A binder to this site on a PX domain-containing protein from Ancylostomatidae had to suit two kinds of surface at once: leucine and aromatic side chains displayed on helices, and a neighbouring strand-and-loop region rich in lysine and arginine.

The target sequence was: MFKHDIFISDVLSKMRKPPAISCDVITTSDKKTIFAVRVDSGPMIRKKIEDFEKLYSKFKDNLPVSTAAPPKKKLLQADAKLQEKRRQWIVALSQTLLSNYYS

The starting antibody Fv was: VH: QVQLVQSGAEVKKPGSSVKVSCKASGGSSLFFYISWVRQAPGQGLEYLGYIFPHDGEIRYNQKFKGRVTITADKSTSTAYMELSSLRSEDTAVYYCARHPFFFILPSGDFYWGQGTMVTVSS VL: DVVMTQSPLSLPVTLGQPASISCRSSQSLEDDDGDSDLYWFQQRPGQSPRRLIYKTSYLASGVPDRFSGSGSGTDFTLKISRVEAEDVGVYYCMQGDDGTWTFGQGTKLEIK

Computed backbone of the complex, before any changes:
């Protein structure tokens, strides 16, 4: 019984919750766009879209085929709409990458 | 949990080579780097280089360029560090460490091997 | 190349008293986006290194909250609010930009 209870507790402790991921779009005083990402209660990670595009490129062949490519700027697209698509894409990319890390 | 188990201690003569293995168990190899660090007796930590086993990306500390070769075998989850043209000052404990890509997961765990003592003496 | 310089190199401390270790880099560790990848490691006698602090000030899992990190730019500090016997060992700062690591020389903490 005692050993069985330790075994069950050990198995349950290996079941992982999905990480909580947030991303904010920040416009700097010189009008550059920064994406501030936080995973759970960890540090704020502030990066440009190019940094996430490089991250995607490094791992894309190891991600599910359904993983979205980085949003591209379209002709006549409002900047705020593009940045919101990028924010959503960053959250989805981060979720996918961390899911593979924890699996 | 992730475990890194290194090969046993080695005694080598000057001019020879040593190859230290580092076998990882548990976890996925996606997002994990294997870095190599050494520590001479009574001295500080010294970085040798890394490999990202999934795509084979490698970087060496320039101080060791030409003498260090880092490789990995994905099928056995084992990384290797080979140091050639050994000298007495290469006597050290050699560690491997597995760590994530720091950018997206800075909190990601480091896992260290137990260390491999390499002694170079005539 | 970035050079990391620690002081002091030897730090005798009375049990229960605070300790402070300085680390200076030859170049700013902040990138254009304000990130600083500064780490602190502890190595107890006869053991592998153990990460204490990542991203300058964040405690690694399982590290007691008597440890704290601070700093920016080129100047960083590790503090132990009340030194315990288990804190004996050597402490290293490290910068890890792009997976290339540069360690400080180490600070040996001993109990007086």
């Amino acid at each position: 019984m005692f050993k069985h209870d330790i075994f069950i507790s050990d198995v349950l402790s290996k079941m992982r919750k999905p990480p909580a991921i947030s991303c904010d779009v920040i416009t700097t005083s010189d009008k550059k766009t920064i994406f501030a990402v936080r995973v759970d209660s960890g540090p704020m990670i502030r990066k440009k879209i190019e940094d996430f595009e490089k991250l995607y490129s490094k791992f894309k062949d190891n991600l599910p085929v359904s993983t979205a490519a980085p949003p591209k700027k379209k002709l006549l697209q409002a900047d705020a709409k593009l940045q919101e698509k990028r924010r959503q894409w960053i959250v989805a990319l981060s979720q996918t990458l961390l899911s593979n890390y924890y699996s | 949990q992730v475990q890194l188990v290194q090969s046993g201690a080695e005694v080598k003569k000057p001019g020879s080579s040593v190859k230290v293995s580092c076998k990882a168990s548990g976890g996925s190899s996606l997002f994990f780097y294997i870095s190599w660090v050494r520590q001479a007796p009574g001295q500080g930590l010294e970085y040798l280089g890394y490999i990202f086993p999934h795509d084979g990306e490698i970087r060496y500390n320039q101080k060791f360029k030409g003498r260090v070769t880092i490789t990995a075998d994905k099928s056995t989850s084992t990384a290797y560090m080979e140091l050639s043209s050994l000298r007495s000052e290469d006597t050290a404990v050699y560690y491997c460490a597995r760590h994530p890509f720091f950018f997206i997961l800075p909190s990601g765990d480091f896992y260290w091997g137990q260390g491999t003592m390499v002694t170079v003496s005539s | 190349d970035v050079v990391m310089t620690q002081s002091p190199l030897s730090l005798p401390v009375t049990l229960g008293q605070p300790a402070s270790i300085s680390c200076r880099s030859s170049q700013s560790l902040e990138d254009d986006d304000g990130d600083s990848d500064l780490y602190w490691f502890q190595q107890r006698p006869g053991q592998s290194p153990r990460r204490l602090i990542y991203k300058t000030s964040y405690l690694a899992s399982g590290v007691p909250d008597r440890f704290s990190g601070s700093g920016s730019g080129t100047d960083f500090t590790l503090k132990i609010s009340r030194v315990e016997a288990e804190d004996v060992g050597v402490y290293y700062c490290m910068q890890g930009d792009d997976g290339t690591w540069t360690f400080g020389q180490g600070t040996k903490l001993e109990i007086k």

All structures and binding changes described here were computed predictions, not observations. Binder residues are marked HC (heavy chain) or LC (light chain), and unmarked residues belong to the target. Numbering is sequential along each chain. Each mutant was made from, and compared with, the best design so far, called the template.

The first mutant combined HC H99T, P106L and G108D. HC Pro106 had rested on Pro43 and Ile45, HC Gly108 had grazed Tyr101, and HC His99 had made no steady contact. This mutant was predicted to bind worse. It had no reliable pose, so the cause remained open.

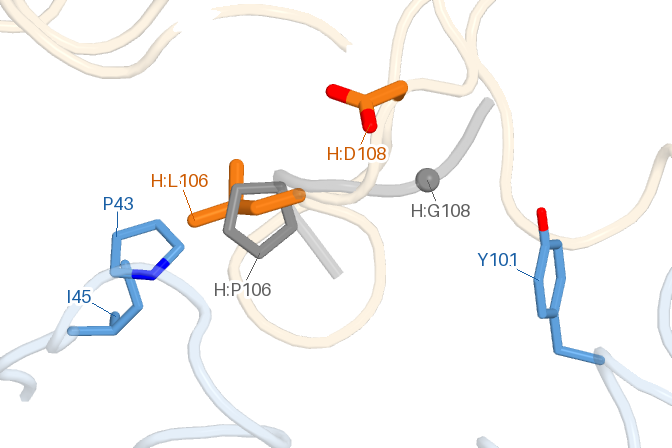
HC P106L and G108D near Pro43, Ile45 and Tyr101, with old side chains gray, new ones orange and target residues blue. Throughout, dashed lines are the polar contacts of just the one model drawn; the description keeps to bonds found in a majority of the models.

HC G108D, beside Tyr101, was next joined by HC F110Q and LC D37N, both at positions without lasting target contact. Versus the template, modelled binding was worse. The complex was too uncertain to single out an edit.

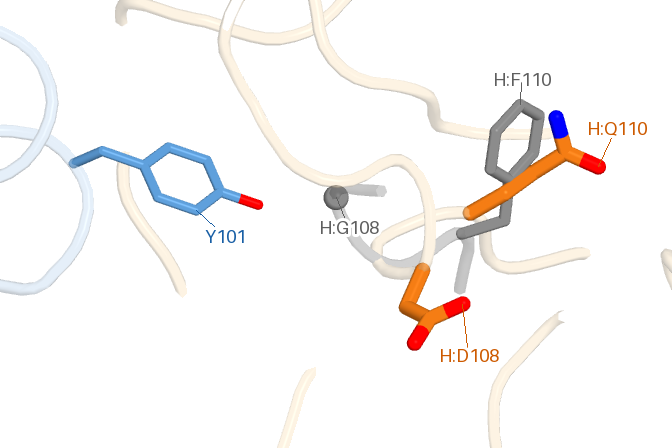
HC G108D and F110Q with target Tyr101.

HC D109P replaced an aspartate linked to Tyr101 by a backbone hydrogen bond. The edit was predicted to be neutral for binding and was not kept. The proline lay against Tyr101 and HC Phe102 reached Leu97, so added packing may have offset the lost bond.

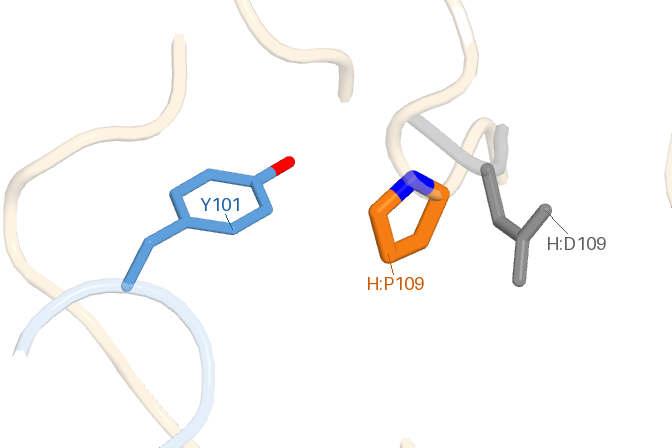
HC D109P beside target Tyr101.

LC Y58V replaced a ring that covered Gly42 and Pro43. Introducing it lowered predicted binding. Valine reached only Pro43, and LC Lys55 lost that residue. Other contacts shifted both ways, but a broad ring probably suited this loop better than a short, branched side chain.

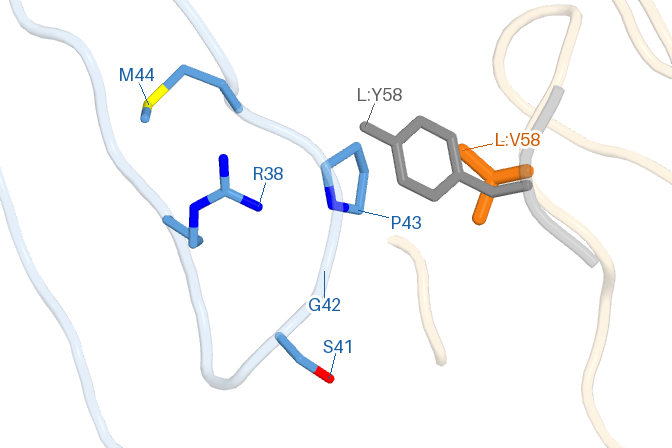
LC Y58V near target Gly42, Pro43 and Met44.

HC F31L, HC I104V and LC Y58L came together. HC Phe31 had touched Phe59, Leu97 and Asn100; HC Ile104, Leu55 and Ser94; and LC Tyr58, Gly42 and Pro43. The set greatly weakened computed binding. No dependable pose emerged, though shrinking three contact residues at once plausibly cost too much packing.

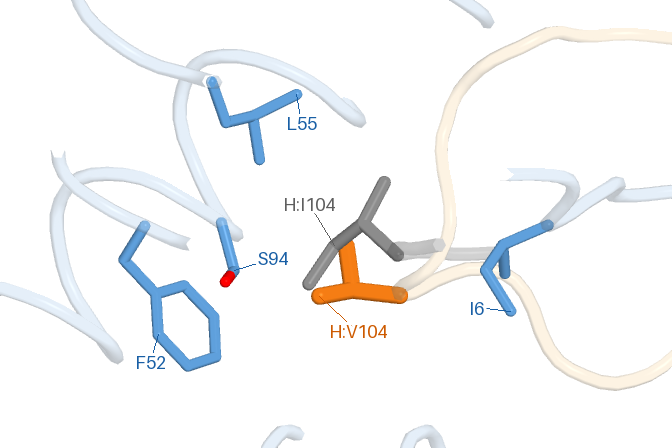
HC I104V near target Phe52, Leu55 and Ser94.

Another mutant carried HC L30I, HC F103M and LC Y54R. HC Leu30 had touched Asn62 and LC Tyr54 had touched Pro43, while HC Phe103 sat among Ile45, Lys47, Asp51, Phe52 and Leu55. The model suggested severely hindered recognition and could not place the binder with confidence. Losing the ring between strand and helix was one possible cause.

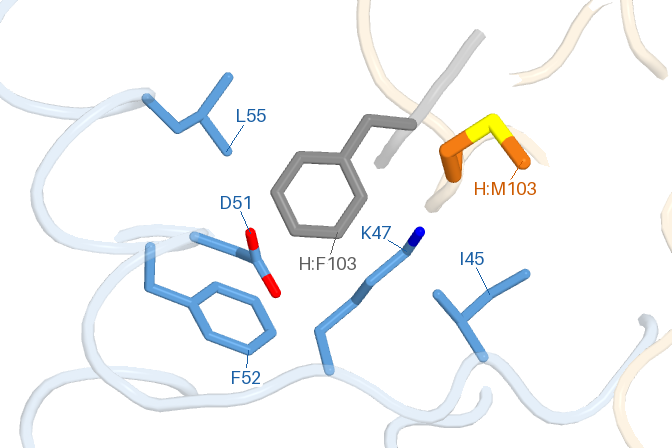
HC F103M among target Ile45, Lys47, Asp51, Phe52 and Leu55.

HC F31V alone removed the ring contacting Phe59, Leu97 and Asn100. The mutant was expected to bind about as well as the template, which stayed in place. Valine retained only Phe59, suggesting that the ring's other contacts contributed little.

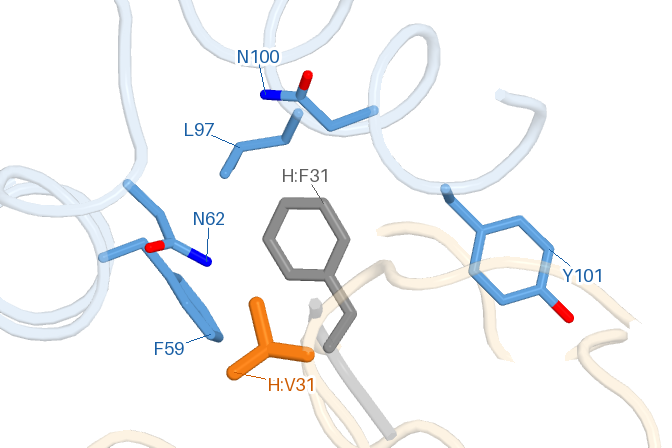
HC F31V near target Phe59, Leu97 and Asn100.

HC L30N and F31L altered the contacts with Asn62 and with Phe59, Leu97 and Asn100, while LC D33M replaced an aspartate lying on Arg46, close to the like-charged Asp51. Versus the template, predicted binding was about equal, and the edits were dropped. HC Asn30 disengaged, HC Leu31 kept Phe59 and Asn100, LC Met33 met Ile34 and Arg46, and LC Asp35 paired with Arg46. Gains and losses may have cancelled.

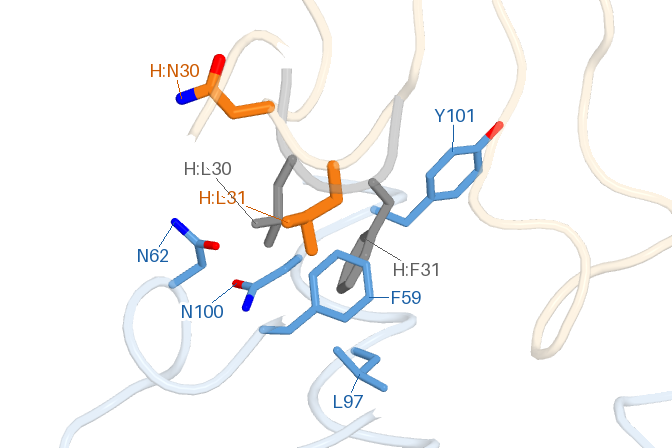
HC F31L and L30N near target Phe59, Asn62 and Asn100.

HC F102L changed a residue in the third heavy-chain binding loop that had no stable target contact. The edit was predicted to benefit binding, and this mutant became the template. Leucine settled against Tyr101, although HC Ile104 lost Leu55. The smaller side chain perhaps fitted where the rigid ring could not.

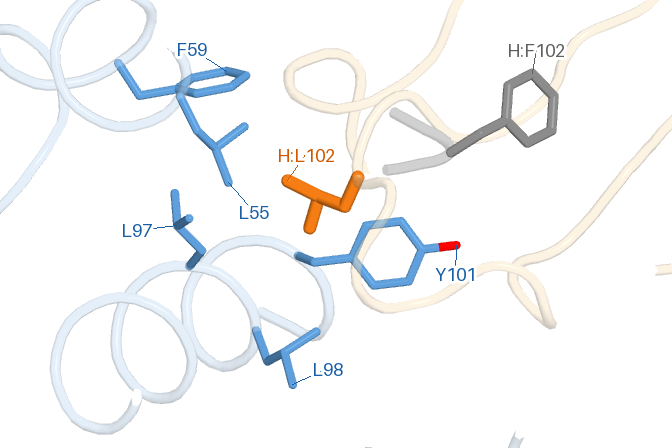
HC F102L near target Leu55, Leu97 and Tyr101.

HC P100S and G108D altered residues that only brushed Tyr101, and the accompanying LC D35N one that brushed Pro43. Introducing them raised predicted binding, and all three entered the template. Neither new HC residue held the target, but LC Asn35 lay against Arg46 and hydrogen-bonded to its backbone. HC Pro106 gained Val39, HC Asp109 a hydrogen bond to Tyr101, and LC Asp33 a salt bridge to Lys48, while HC His54 lost Asn62 and HC Glu57 lost Lys58. The amide's backbone bond may have helped, but its share could not be isolated.

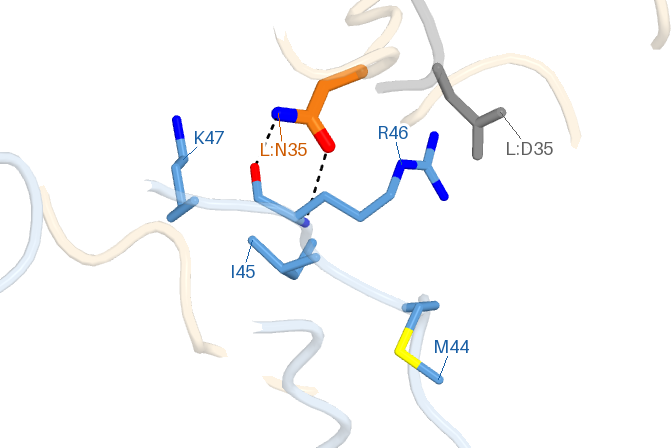
LC D35N near target Ile45, Arg46 and Lys47, with the old binder laid onto the new pose.

HC S29K, HC F101T and LC D32E followed. HC Ser29 had lacked a steady partner, HC Phe101 had covered Leu55, Lys58 and Phe59, and LC Asp32 had shared a backbone hydrogen bond with Lys32. The mutant was predicted to bind far worse. LC Glu32 paired with Lys48, but neither new HC residue engaged, making lost aromatic packing on the helix the likeliest cost.

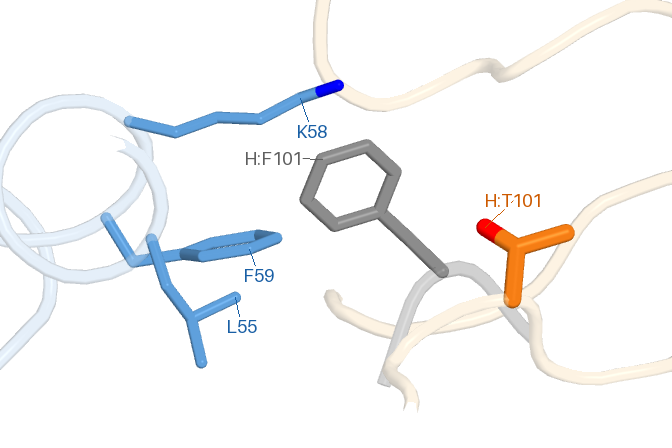
HC F101T beside target Leu55, Lys58 and Phe59.

HC S28E, HC F103I and LC N35I replaced, respectively, a serine on Tyr101, the ring between Ile45 and Leu55, and the amide bonded to Arg46. Versus the template, computed binding was much poorer. No trustworthy pose was found; removal of the ring or the hydrogen bond could have contributed.

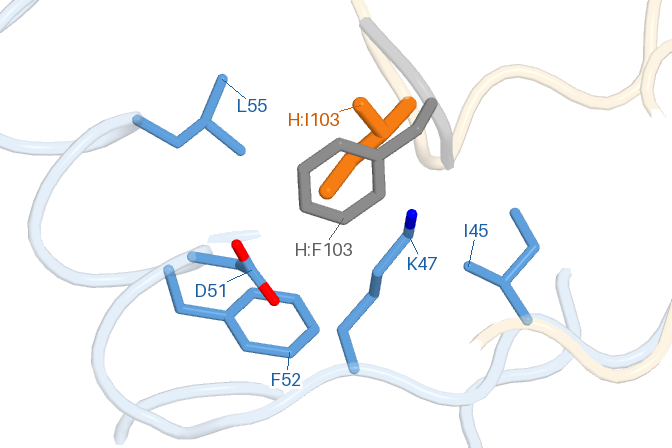
HC F103I among target Ile45, Phe52 and Leu55.

HC S100N, at a position free of steady contact, accompanied LC Y54S and Y58K. Both tyrosines had lain on Pro43, and LC Tyr58 also on Gly42. The combination was predicted to be highly detrimental. Of the new residues only LC Lys58 held on, at Pro43, while LC Lys55 lost Pro43 and Ile45, and HC Phe103 lost Ile45. Aromatic rings pack well against proline, and their removal probably loosened this edge.

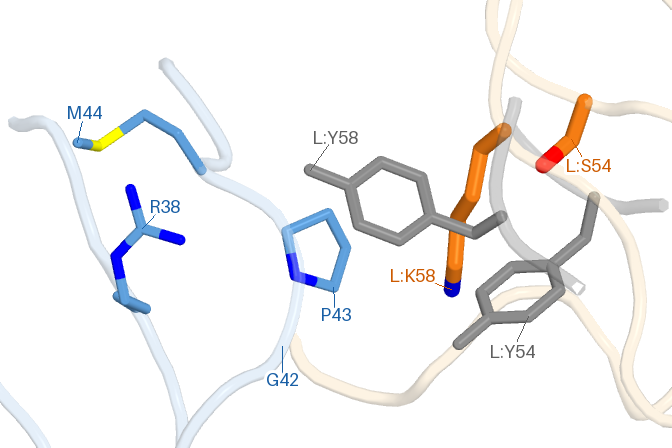
LC Y58K and Y54S near target Gly42 and Pro43.

In the mutant with HC L30V, R98Y and D109G, the old leucine had touched Asn62, the arginine had no regular target partner, and the aspartate had hydrogen-bonded to Tyr101. These edits sharply weakened modelled binding. HC Val30 touched Phe59 and Asn62, HC Tyr98 skimmed Tyr101, and HC Gly109 lost contact. Despite polar contacts gained elsewhere, the missing bond or a disturbed loop base may have dominated.

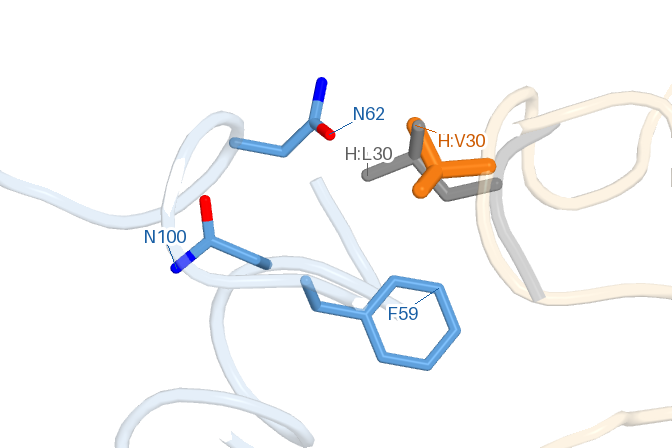
HC L30V near target Phe59, Asn62 and Asn100.

HC F103A, HC P106F and LC Y58E replaced the ring beside Phe52 and Leu55, a proline on Val39, and the tyrosine over Gly42 and Pro43. The model suggested greatly impaired recognition, with no convincing pose. Loss of either original ring was a plausible reason, as was added bulk in place of proline.

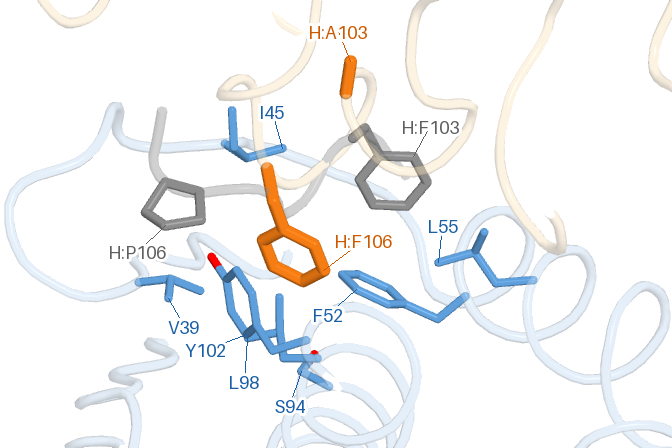
HC P106F and F103A near target Val39, Ile45, Phe52 and Leu55, with the mutant laid onto the template's pose.

HC I104S, HC P106L and LC D33Y were combined. HC Ile104 had touched Ser94, Leu97 and Leu98, and HC Pro106 had touched Val39. LC Asp33 had formed salt bridges with Lys32 and Lys48. Introducing the edits lowered expected binding. HC Ser104 merely grazed Pro43 and Ile45, HC Leu106 reached Val39, Leu98 and Tyr101, and LC Tyr33 lay on Ile34, Arg46 and Lys48. The new contacts apparently did not repay the lost isoleucine and charge pairs.

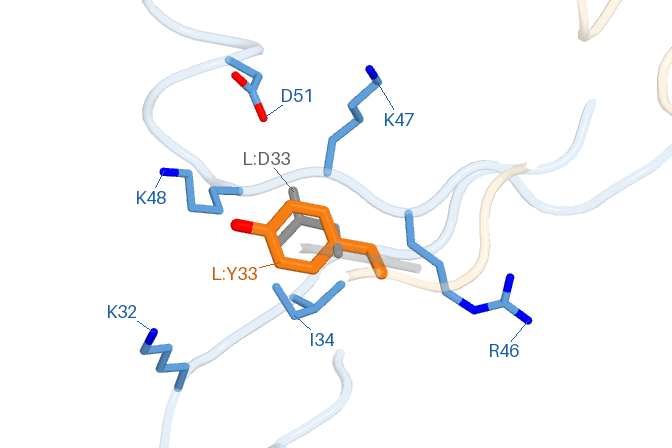
LC D33Y near target Lys32, Ile34, Arg46 and Lys48.

HC H54A, L102Y and P106A replaced a histidine touching Phe59 and bonded to the Lys58 backbone, a leucine on Leu97 and Tyr101, and the proline on Val39. The mutant was predicted to bind far worse. The alanines made little or no contact. HC Tyr102 moved onto Leu55, Lys58 and Phe59, possibly displacing HC Phe101, which lost Leu55 and Lys58.

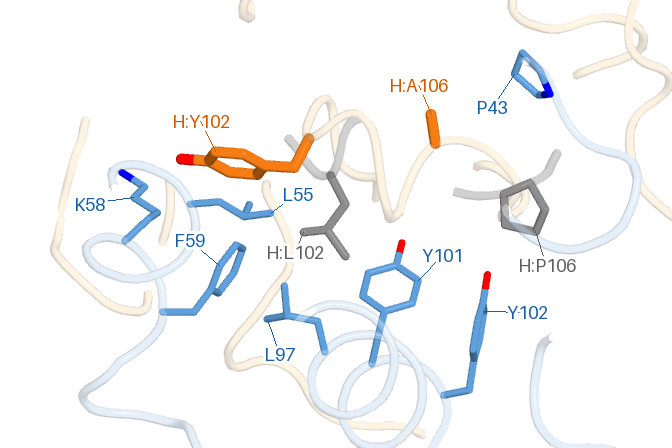
HC L102Y and P106A near target Leu55, Lys58, Phe59 and Tyr101.

The best design carried HC P100S, F102L and G108D with LC D35N. It was predicted to bind far better than the start, with moderate confidence in its modelled interface.

Its sequence was: VH: QVQLVQSGAEVKKPGSSVKVSCKASGGSSLFFYISWVRQAPGQGLEYLGYIFPHDGEIRYNQKFKGRVTITADKSTSTAYMELSSLRSEDTAVYYCARHSFLFILPSDDFYWGQGTMVTVSS VL: DVVMTQSPLSLPVTLGQPASISCRSSQSLEDDDGNSDLYWFQQRPGQSPRRLIYKTSYLASGVPDRFSGSGSGTDFTLKISRVEAEDVGVYYCMQGDDGTWTFGQGTKLEIK

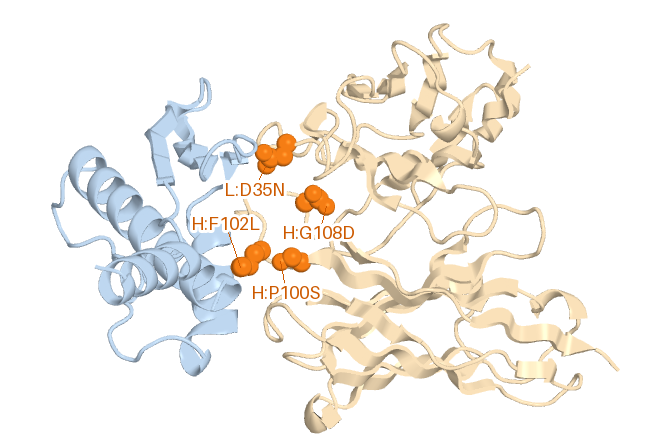
The final complex, with the target pale blue, the binder pale orange and side chains that differ from the start as orange spheres.

The predictions favored a hydrophobic centre: HC Phe101 on Leu55, Lys58 and Phe59, HC Phe103 between strand and helix, HC Leu102 and Ile104 around Leu97, and HC Pro106 on Val39. At the edges they favored LC Tyr54 and Tyr58 over Pro43, an amide at LC 35 for the Arg46 backbone, an acid at LC 33 facing lysines, and hydrogen bonds from HC His54 and Asp109. Only the preferences for HC Leu102 and LC Tyr58 were isolated by single edits; the rest were inferred from combinations. HC 31 tolerated a smaller hydrophobic residue, and HC 109 tolerated proline in the starting design. HC G108D appeared in both losing and winning mutants, so its own effect was unresolved. The predictions argued against stripping rings from the centre or from over Pro43, and every mutant that replaced HC Phe103, HC Pro106 or LC Tyr58 fared worse.